# Substitutions in a minibinder against a Pirellulaceae protein

The target was a carboxypeptidase regulatory-like domain-containing protein from Pirellulaceae.

Target sequence: MNQTALRMSPSLFAVGCFALFTWIAGCNSNSAMSLVTGKVTMDGKPYANAQVRFVPETGRPSIGLTNEEGVYRLVYIRDTLGAAPGSYKVDITTVHQSTSDADGGKEPPEKIPPKYNTRTELTKTVEPGENVIDFELQSK

Starting binder: SLKLIHKLQHIVFYKQRKFIIELKEELEELKAMKAKTKHERKKKKHDIRATKKEIKEEKAKLRMIELQIKITLILIILNQ

This is the structural model for those sequences.
Amino acid sequence: MNQTALRMSPSLFAVGCFALFTWIAGCNSNSAMSLVTGKVTMDGKPYANAQVRFVPETGRPSIGLTNEEGVYRLVYIRDTLGAAPGSYKVDITTVHQSTSDADGGKEPPEKIPPKYNTRTELTKTVEPGENVIDFELQSK
Amino acid sequence: SLKLIHKLQHIVFYKQRKFIIELKEELEELKAMKAKTKHERKKKKHDIRATKKEIKEEKAKLRMIELQIKITLILIILNQ
């Protein structure tokens, strides 16, 4: 009579199952993103070719580029859209083609006032789900 | 079943690996980006640092998934 029964220790099996469930359930950073769209205007007119940069307290920013209608959609990386829920500092800058001097000895003209970029006062909160966040900028 | 769990773990592993590859590609694009102003250089440095940190964290998650796959395989063998 041979014993062919596998050892089915409840504690060993339970530890394995518990570890599997906790690790699988915990790996979901990509699925936590909330969609963010919106419109940027300057003095009431749509503002195209602006980079909208949502910077979290810690971590990588989410970035959008406004189209000819001033509409943007945040991208975290590649095909991952949006931003995680939380508080963000926002800076908005005009996108330019830059081809000369590597060191940037001359600063290109920025049409957007510093209070929206280098010294940004913009703070926004991303909520779970879909967010529409508009920016009504003033040139003064 | 353990075999189904093992298949799902494999899917999670490859999705995680792809995400890390995307982060590494983003890091290289950031490093190559031309930053002319002091403000642009500050943003570039911040984004590189943050991206490197995220890659490290996501690699740690990948290692844990890999360990879970190995444990599941052992359990399948023991349960036969």

All structures and effects on binding described here were computed, and none has been tested by experiment.

## Mutant 1

E to S at binder position 22 was strongly disfavored by the calculation. The glutamate, in the first helix, had lain against target R78, whereas serine only grazed target I77. A short, neutral side chain probably offered the arginine too little reach and no complementary charge. The starting design remained the parent.

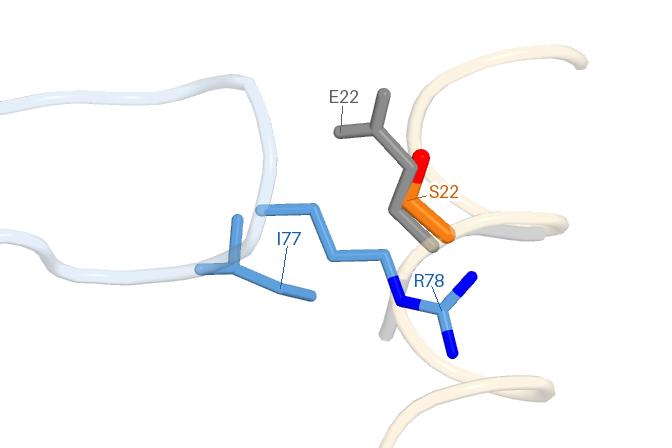
E to S at position 22 beside I77 and R78, with the old side chain gray, the new one orange and target residues blue. In every panel, a dashed line is a polar contact in that particular model; the discussion ignores those that don't recur across predictions.

## Mutant 2

E to D at position 22, together with H to R at position 46, was predicted to bind more tightly. D22 kept the negative charge and rested against target I77 and R78. In the second helix, where histidine had made only glancing contacts, R46 lay against target V55 and hydrogen-bonded to the backbone of P56 and G59, despite approaching the target's positive R53. The pose also shifted, bringing binder F19 onto target Y76 and I77. Neither substitution could be credited alone, and both went into the new parent.

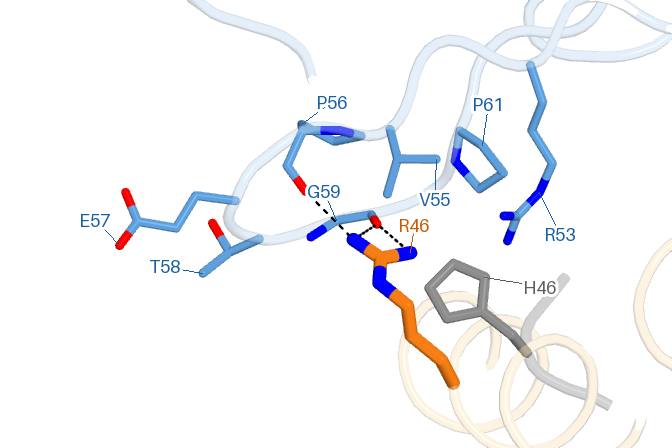
H to R at position 46, with target R53, V55, P56 and G59.

## Mutant 3

Q to E at position 9 with T to L at position 51 was much less likely to bind, by the model, and was dropped. No reliable pose emerged. Q9 had lacked a steady contact in the parent, but T51 had hydrogen-bonded to target R60, which a leucine side chain cannot do. That loss was a plausible cause, though the new charge at position 9 could have contributed.

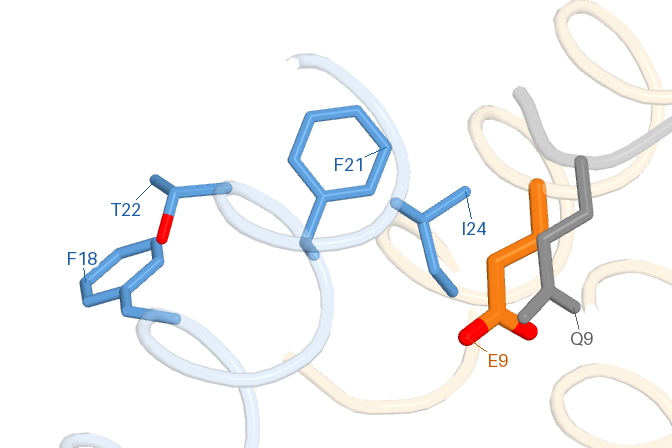
Q to E at position 9, near target F18, F21, T22 and I24.

## Mutant 4

D to W at position 47 was expected to reduce affinity sharply. The aspartate had formed a salt bridge with target R53 and sat against P61. With tryptophan, the model could not place the binder confidently, probably because a bulky neutral ring had replaced a compact charge partner. D47 stayed.

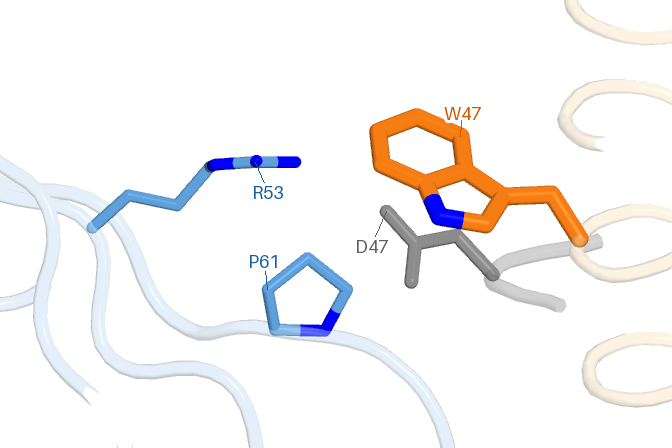
D to W at position 47, with target R53 and P61.

## Mutant 5

F to Q at position 19 plus E to Y at position 26 was heavily disfavored by the calculation, and neither was kept. In the parent, F19 had leaned on target Y76 and I77, while E26 had formed salt bridges with target R60 and R78. The mutant gave up both a hydrophobic ring and a negative charge, and its docking was too uncertain to interpret.

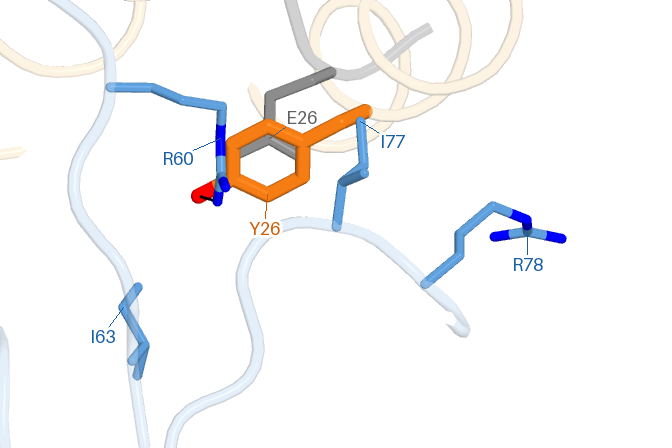
E to Y at position 26, among target R60, I63, I77 and R78.

## Mutant 6

E to Y at position 26, on its own, was predicted to bind far more weakly. Tyrosine lay against target R60 and I77 but could not replace the salt bridges. Binder T51 also lost its hydrogen bond to R60, and a new salt bridge from binder E54 to that arginine apparently did not compensate. This substitution could therefore account for the previous result without any harm from Q19. The parent kept E26.

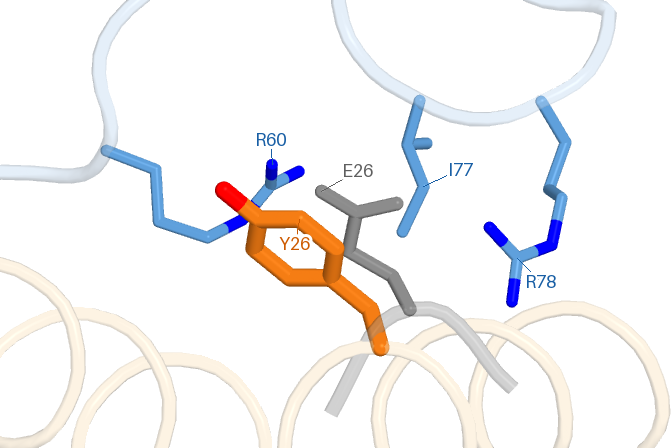
E to Y at position 26, with target R60, I77 and R78.

## Mutant 7

K to N at position 43 was expected to enhance affinity. The lysine had held its positive charge close to target R53. Asparagine stayed against that arginine and hydrogen-bonded to target D91, so it likely relieved repulsion while suiting both neighbors. Binder H39 also gained a hydrogen bond to D91, and binder T37 reached target E107, although some packing on target R60 and Y76 was lost. This mutant became the parent.

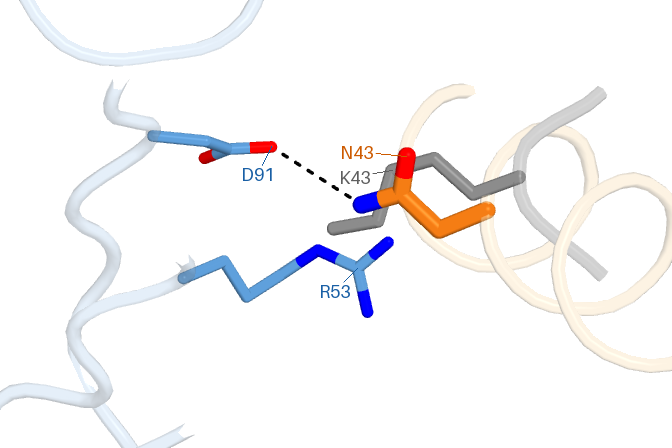
K to N at position 43, with target R53 and D91.

## Mutant 8

E to D at position 26 left predicted affinity about the same. The shorter acid kept the salt bridge to target R60 and lost the one to R78, which paired with binder D22 instead. Set against the tyrosine result, this suggested that charge mattered more than length here. The parent was retained.

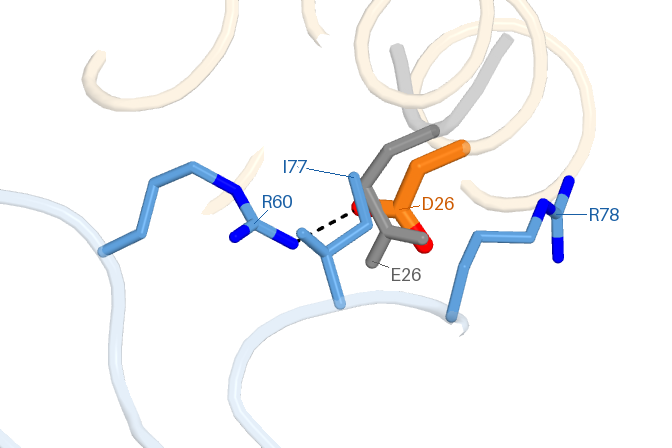
E to D at position 26, beside target R60, I77 and R78.

## Mutant 9

The calculation was indifferent to Y to R at position 14. Neither side chain, in the first helix, made a steady contact with the target, and the substitution was not adopted.

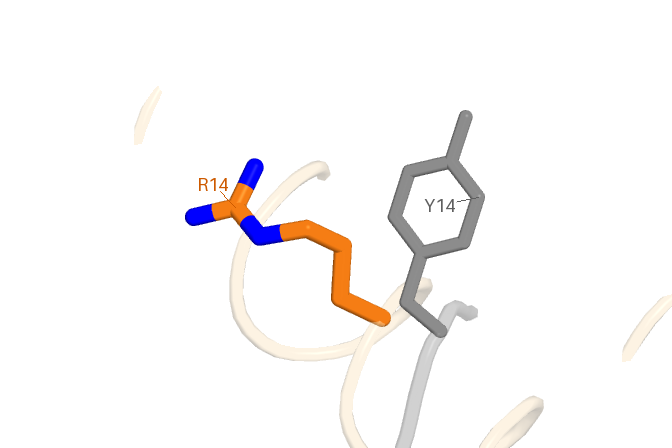
Y to R at position 14, with no target residue close enough to be drawn.

## Mutant 10

H to L at position 10 with R to H at position 46 was about as likely to bind as the parent, by the model. Position 10 stayed out of the interface. The restored histidine only brushed target V55 and G59, giving up the backbone hydrogen bonds but also the like-charge approach to target R53. Those effects may have offset each other, and R46 did not appear essential in this background. The parent stood.

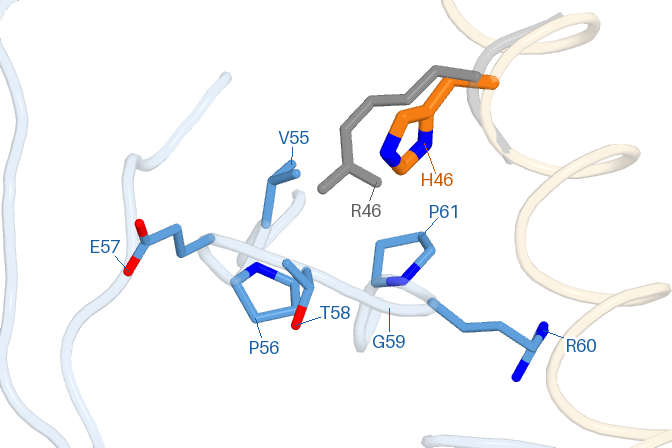
R to H at position 46, along target V55, P56 and G59.

## Mutant 11

L to M at position 8 made no appreciable difference to predicted binding and was set aside. Neither residue engaged the target steadily. Binder E26 lost its salt bridge to target R78 and binder K18 gained one to target D79, changes with no obvious link to the substitution.

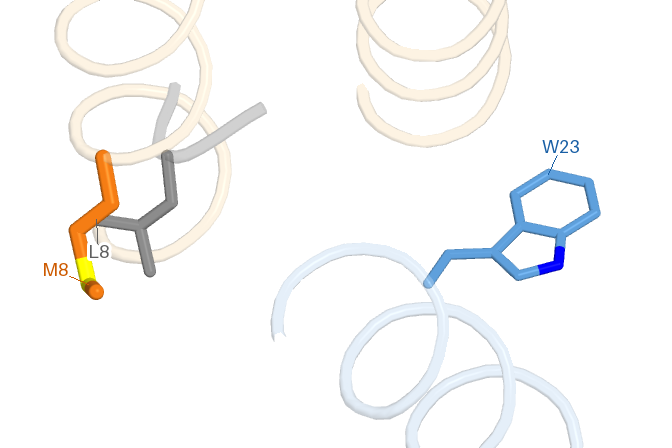
L to M at position 8, near target W23.

## Mutant 12

K to E at position 3, combined with E to D at position 26, was neither favored nor disfavored by the calculation. The charge reversal fell outside the interface, and D26 again paired with target R60 while touching I77. Neither was carried forward.

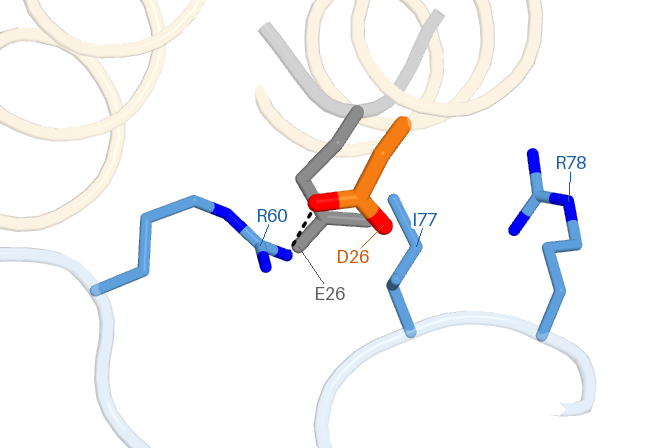
E to D at position 26, with target R60, I77 and R78.

## Mutant 13

H to L at position 10 with E to D at position 26 was predicted to bind much like the parent, which was kept. L10 found no lasting partner, while D26 held the salt bridge to target R60 but not to R78.

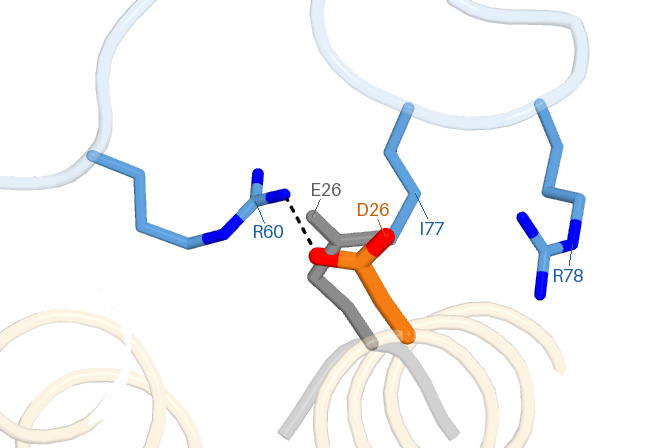
E to D at position 26, next to target R60, I77 and R78.

## Mutant 14

Q to V at position 16 plus E to D at position 26 was expected to leave affinity essentially unchanged. Valine gave up only a faint contact with target N30, and the aspartate still paired with target R60. The parent again stayed.

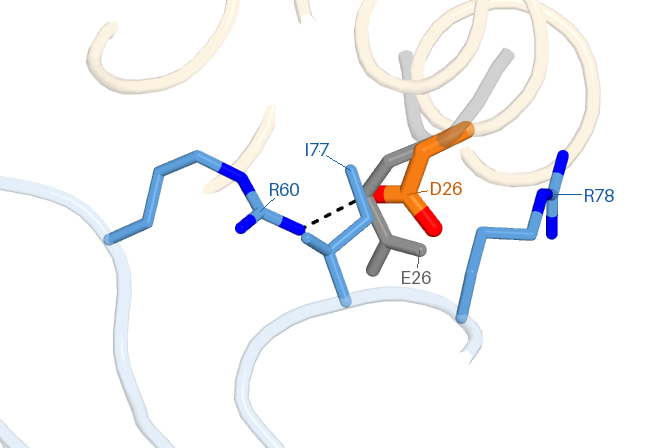
E to D at position 26, alongside target R60, I77 and R78.

## Mutant 15

I to M at position 5 with I to V at position 71 was neutral in the calculation and was not kept. Methionine lost the isoleucine's marginal contact with target L20, and position 71, in the second helix, had no steady contact before or after.

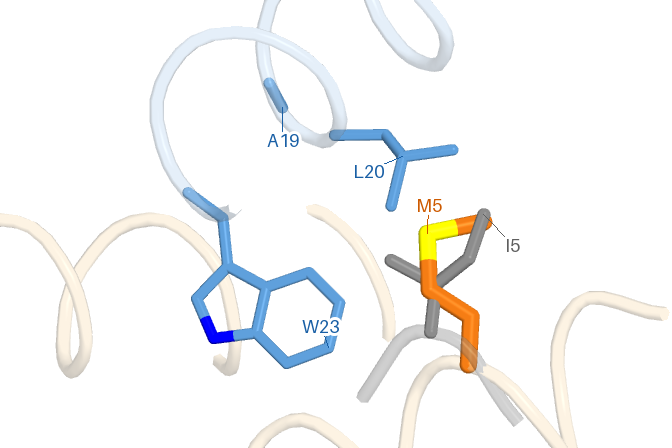
I to M at position 5, near target A19, L20 and W23.

## Mutant 16

V to A at position 12 had little effect on predicted affinity and was not adopted. Valine had made no steady contact, and alanine only skimmed target N28.

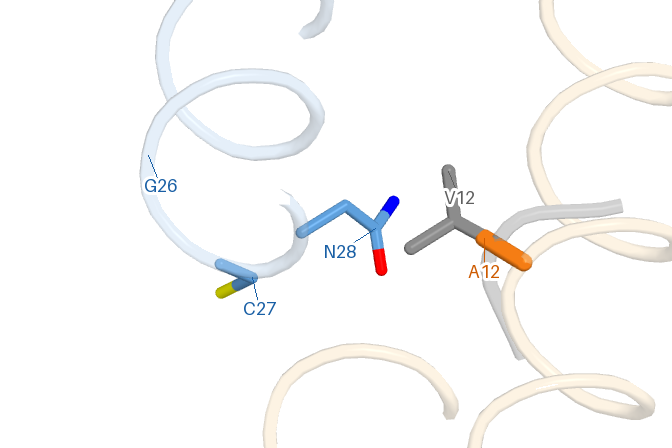
V to A at position 12, near target G26, C27 and N28.

## The final design and the target's preferences

Mutant 7 was the best design overall, with a confidently modeled interface and tighter predicted binding than the start. It carried E to D at position 22, K to N at position 43 and H to R at position 46.

Final binder: SLKLIHKLQHIVFYKQRKFIIDLKEELEELKAMKAKTKHERKNKKRDIRATKKEIKEEKAKLRMIELQIKITLILIILNQ

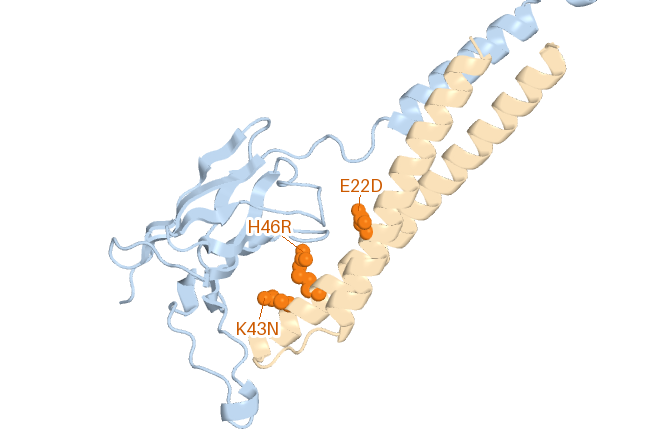
The final complex, with the target pale blue, the binder pale orange and the side chains that differ from the start as orange spheres.

The predictions favored acidic and polar side chains facing the target's arginines. On the binder's first helix, D22, E25, E26 and E29 gathered around target R78, with E26 also reaching R60 and L23 resting on target I77. Either acid served at positions 22 and 26.

On the second helix, the calculation favored aspartate at position 47 against target R53 and neutral asparagine at position 43, between R53 and D91. Binder H39, T51 and E54 hydrogen-bonded to target D91, R60 and Y76, respectively, though none was substituted alone. Position 46 accepted arginine or histidine, and the substitutions tried at peripheral positions 3, 5, 8, 10, 12, 14, 16 and 71 offered no predicted gain.

Above all, the predictions argued against trading the acids at positions 22, 26 and 47 for neutral residues, whether small or aromatic, and against a lysine at position 43 beside target R53.